# Editing a minibinder against a RiboL-PSP-HEPN domain

The binder covered a largely helical surface of a RiboL-PSP-HEPN domain-containing protein from Gammaproteobacteria, where exposed hydrophobic side chains lay among polar and charged ones. All structures and binding effects here are model predictions, and experiments might show something different.

Target sequence: MNFIDDFERTENSDYLHGVIGRCLIVATRFDAMCTTLADAIKYKELFVNNDSDFENFVNKISTKYSNLNNSIQGLPIDKNFKVILHEAREARNEIAHSLTKGLIGCIDNVDNKLFFDKVSSLIYYIAKADFIISKLTSIFNGEPILNQYFQENYCQKNVFWVVEK

Starting binder, 73 residues: MKMTAEELGQYVKDNRDYLVALFEQRYREHHGKASEFELQAAKNKFMGILDLLGKAPQLQDIVDYMSGKKKLN

The binder's first helix ran along target F54, V58 and S62, its second crossed target T36, A40 and F57, and its third reached target I77, L136, I139 and F140. Each design was built on and compared with the incumbent, the best design so far.

## The termini and the third helix

With M1G/M66F, predicted binding was essentially unchanged. Binder G1 kept the hydrogen bonds to target S52, which needed only the binder's backbone. In the third helix, M66 had touched target I77 and L136. The phenylalanine also reached target F81, I132 and I139 and made a backbone hydrogen bond with target D78. These extra contacts brought no net gain, and the starting design remained the incumbent.

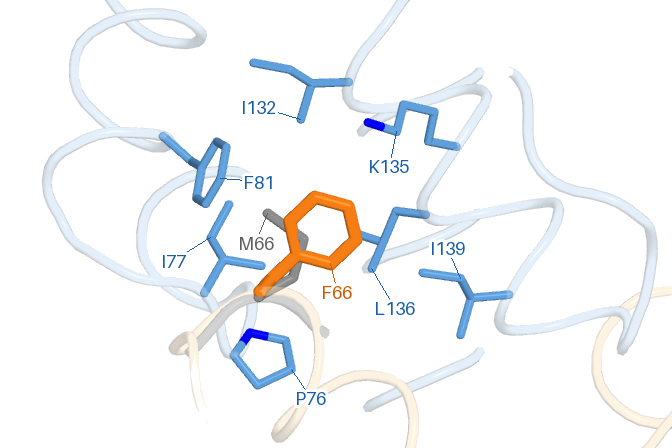
M66F beside target I77, F81, I132 and L136, with the old side chain gray, the new one orange and target residues blue. In every panel, a dashed line is a polar contact in that particular model; the text follows the consensus of the predictions, so the two can differ.

D61E/M66F was likewise predicted to be tolerated, without displacing the incumbent. Binder D61 had only grazed target I139, and the glutamate found no lasting partner. This time F66 lay against target I41, P76 and L136, suggesting that the ring had no single settled position in this background.

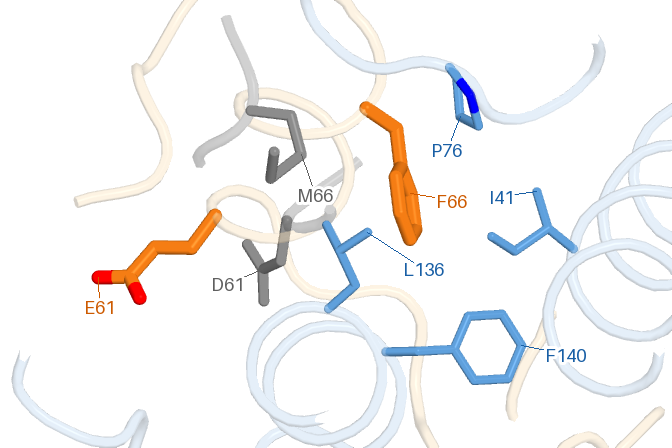
D61E/M66F near target I41, P76, L136 and F140, with the old binder laid onto the new pose.

The calculation disfavored Y11L/N73F. At the binder's C terminus, phenylalanine turned a marginal contact into packing with target F81, I132, K135 and Q148. In the first helix, however, leucine nearly lost the contact Y11 had made with target F54, and binder M1 and M3 lost their holds on target S52 and F54. Loosening that end may have outweighed the gain at the other.

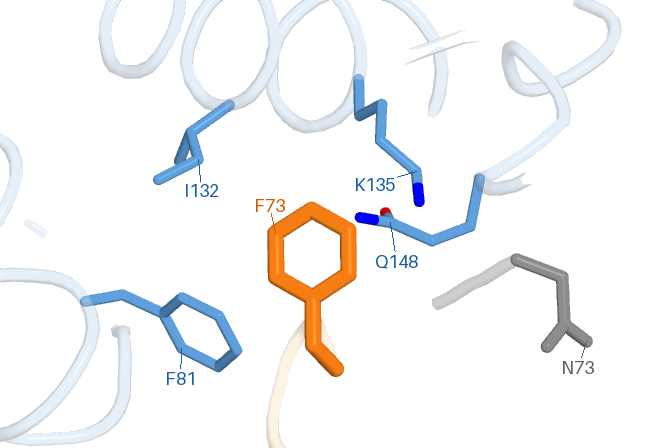
N73F beside target F81, I132, K135 and Q148, with the old binder laid onto the new pose.

I62A/M66F sent computed binding sharply up and became the incumbent. Binder I62 had rested on target I139 and F140, whereas alanine kept only I139. F66 settled among target I77, F81, I132 and L136, with the backbone hydrogen bond to target D78. Elsewhere, binder Q58 reached target F140, L19 met target F54, and R26 formed a salt bridge with target E55.

Because M66F had twice brought no gain, I62A was the likely cause, perhaps with help from the ring. A small side chain may have let the third helix seat better against the target.

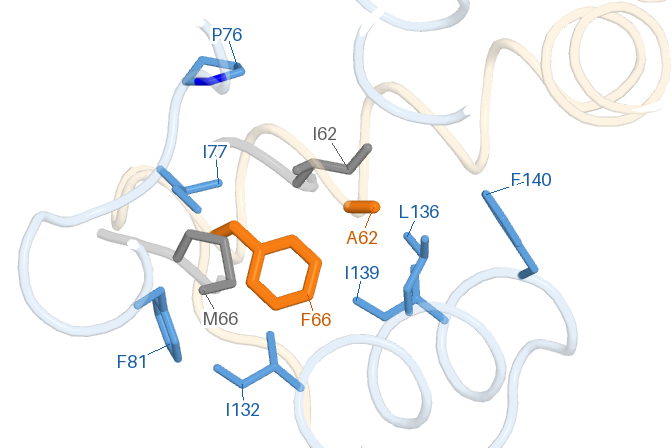
I62A/M66F among target I77, F81, I132, L136, I139 and F140.

Predicted binding was much weaker with Y11F/A62W. Binder F11 still touched target F54 despite losing its hydroxyl. Tryptophan at 62 exchanged target I139 for F140, while binder Y18 lost its hydrogen bond to target E55. A bulky ring could have displaced the helix, although the two edits were not separated.

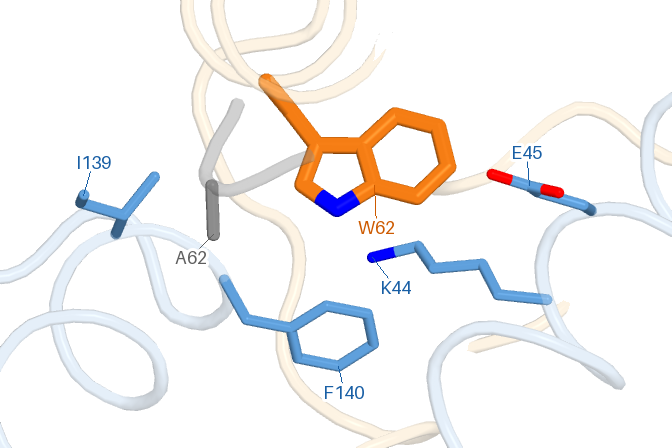
A62W near target K44, E45, I139 and F140, with the old binder laid onto the new pose.

H30N/A62I was predicted to be severely damaging. In the first helix, asparagine preserved the histidine's contact with target T63 and added a hydrogen bond to target S62. The restored isoleucine touched target P76, I139 and F140, yet binder Q58 lost target F140 and L19 lost target F54. Contacts that had arrived with alanine thus left with it, which pointed to crowding at 62.

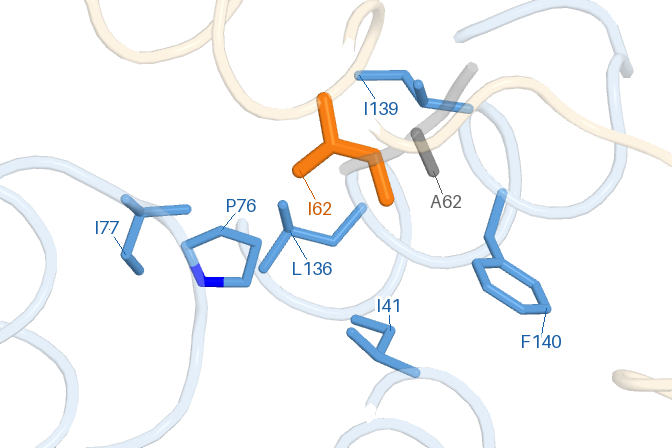
A62I among target P76, L136, I139 and F140.

Computed binding fell steeply with K45I/A62R. In the second helix, isoleucine gave up the lysine's salt bridge to target D39 and only brushed target T36. Arginine at 62 brought a long, charged side chain to a hydrophobic patch, touching target F140 instead of I139, and binder L59 lost target A40 and I41. Either edit could have contributed, but every larger replacement for A62 had come with a large predicted loss.

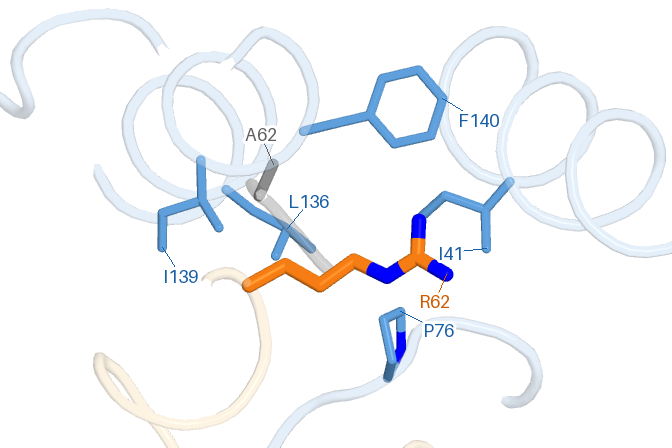
A62R near target I41, P76, L136, I139 and F140.

## The central helices and their flanks

F23Y/I49L gave weaker predicted binding. Both residues kept their partners: target V58, I61 and S62 for binder position 23, and target T36, D39, A40, F57 and I61 for position 49. Nearby, binder L50 lost target F57, L52 lost target L37, and K45 lost its salt bridge. The added hydroxyl or the shifted branch may have disturbed neighboring packing, but the edited residues' own contacts did not explain the result.

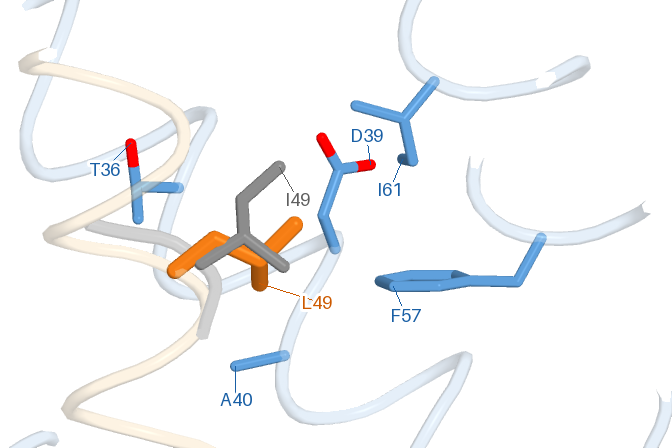
I49L against target T36, D39, A40, F57 and I61.

The calculation strongly disfavored L52A/Q60S. Binder L52 had spanned target T36, L37, A40 and F140, of which alanine reached only F140. In the third helix, Q60 had lain against target K44 and hydrogen-bonded to it, while the shorter serine made no stable contact. Both edits removed plausible anchors, so the loss could not be assigned to one.

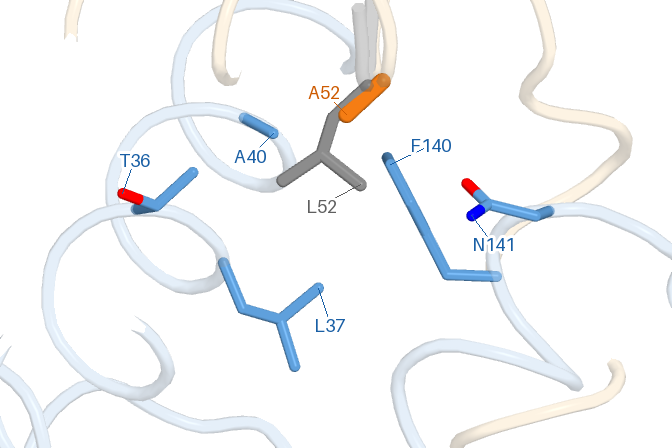
L52A near target T36, L37, A40, F140 and N141.

For R26W/F66Y, computed binding went far down. Tryptophan in the first helix kept a hydrogen bond to target N59 and touched target V58 and S62, but could not replace the arginine's salt bridge to target E55. Binder Y18 also lost its bond to that glutamate. Tyrosine at 66 retained the phenylalanine's contacts, adding target K135 and a hydrogen bond to the backbone of target I132. Leaving the glutamate without those partners, or placing a hydroxyl in a hydrophobic pocket, might have been costly.

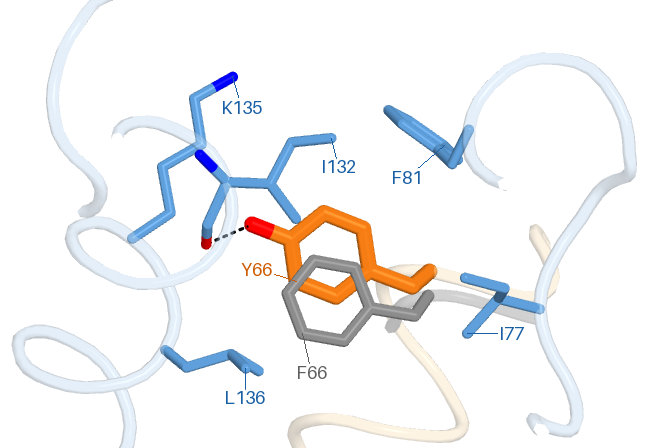
F66Y among target I77, F81, I132, K135 and L136.

L19M/F46R was predicted to be damaging. Methionine touched target F54 as the leucine had. Binder F46 had covered target F57, V58 and I61, whereas arginine kept only I61 and hydrogen-bonded to its backbone. That bond was probably poor compensation for taking an aromatic ring off a nonpolar surface.

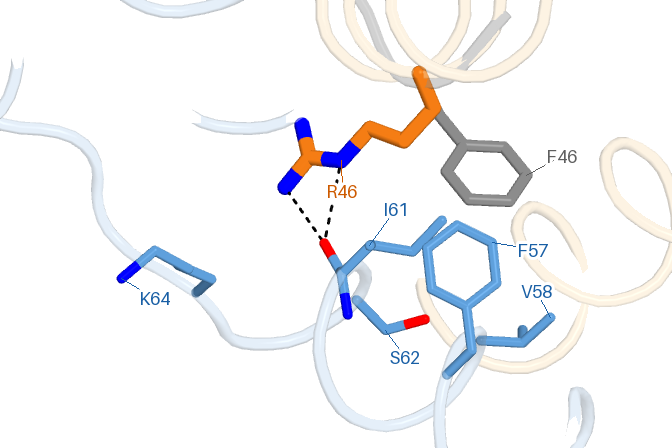
F46R beside target F57, V58, I61, S62 and K64.

With A5L/G48S, predicted binding was stronger, and this design became the incumbent, retaining I62A/M66F. Near the start of the first helix, A5 had scarcely reached target V48. Leucine lay against both V48 and target K44, whose long aliphatic stem can support hydrophobic packing. Serine at 48, like glycine, only skimmed target T36. The contacts pointed to the leucine, though replacing a flexible glycine could also have steadied the second helix.

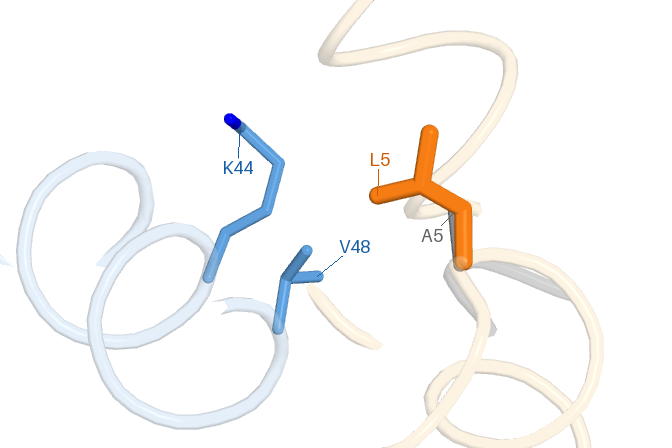
A5L beside target K44 and V48.

K2R/I49M was predicted to be tolerated, and the incumbent stayed. Arginine in the binder's N-terminal loop touched target N49 and N50 just as lysine had. The flexible methionine traded target T36 for Y43 while keeping target D39, A40, F57 and I61. Binder K45 lost its salt bridge to target D39 with no net penalty, suggesting that this pairing was dispensable.

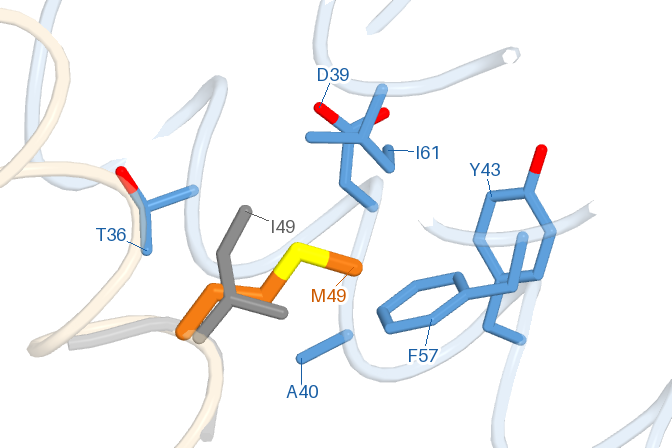
I49M against target T36, D39, A40, Y43, F57 and I61.

## The rim and the third helix

E38D/F66M left computed binding about level and was not carried forward. Neither acidic residue at binder position 38 held a steady contact with the target. Methionine at 66 gave up target I132 and K135 but kept target I77, F81 and L136 and the backbone bond to target D78. The ring therefore appeared unnecessary for the earlier gain, strengthening the case for A62.

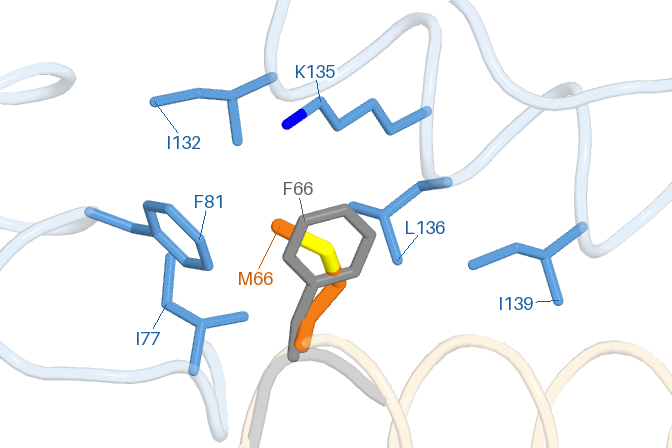
F66M among target I77, F81, I132, K135, L136 and I139.

The calculation was indifferent to Y27W/D61S, so the incumbent was kept. The larger tryptophan in the first helix rested on target S62, which tyrosine had only grazed. Serine at 61 remained as marginal to target I139 as aspartate had been. Binder K45 again lost target D39, this time hydrogen-bonding to target S66. Both edited positions seemed to be permissive sites on the rim.

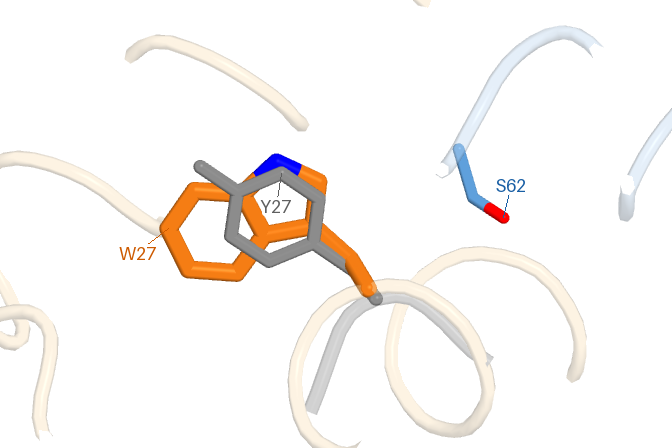
Y27W beside target S62.

Q60W/Y65F made predicted binding much weaker. Tryptophan lost the glutamine's hydrogen bond and packing with target K44 and merely brushed target E45 and V48. Phenylalanine at 65 no longer held target I139 as tyrosine had, and binder L59 and A62 lost target A40 and L136, respectively. Both a smaller and a larger replacement for Q60 had now accompanied large losses, consistent with a role for its bond to the lysine, though neither was tried alone.

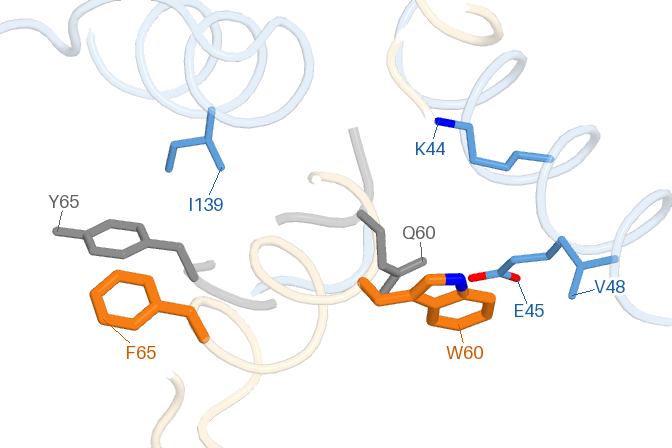
Q60W/Y65F near target K44, E45, V48 and I139.

## The assembled interface

The best design overall carried A5L/G48S/I62A/M66F. Its predicted binding was much stronger than that of the starting design, and its interface was modelled with confidence.

Final binder: MKMTLEELGQYVKDNRDYLVALFEQRYREHHGKASEFELQAAKNKFMSILDLLGKAPQLQDAVDYFSGKKKLN

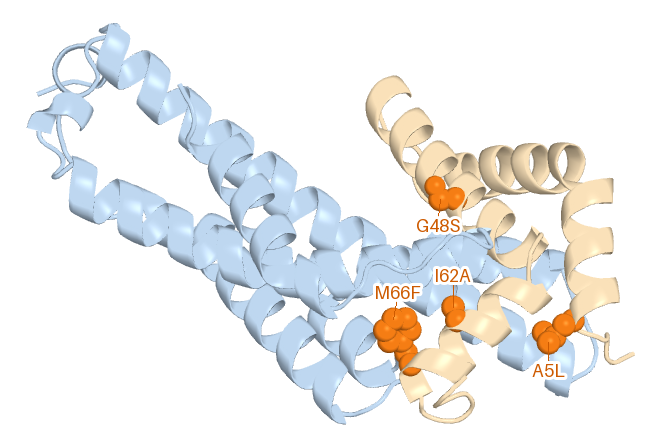
The whole final complex, with the target pale blue, the binder pale orange and side chains that differ from the start as orange spheres.

## What this target wants from a binder

The predictions most clearly favored a small residue, alanine, at binder position 62, facing target L136 and I139. Beside it, position 66 accepted either phenylalanine or methionine against target I77, F81 and L136.

They also favored hydrophobic coverage across the middle: binder F23 and F46 around target I61, isoleucine or methionine at 49 over target A40 and F57, and L52 between target L37 and F140. At the edges, the preferred design placed binder L5 on target K44 and V48, Y11 on target F54, and Y65 on target I139. Its polar partners included binder Q60 for target K44, and Y18 and R26 for target E55 and N59. Binder positions 1, 2, 27, 38 and 61 tolerated the changes tried.

Since edits came in pairs, most individual preferences remained inferences. With that limit, the predictions argued against bulk at binder position 62, charge at 46, shortening L52, and giving up the polar contacts of R26 or Q60. Extra contacts at an edited residue did not reliably raise computed binding, and often came with losses elsewhere along the interface.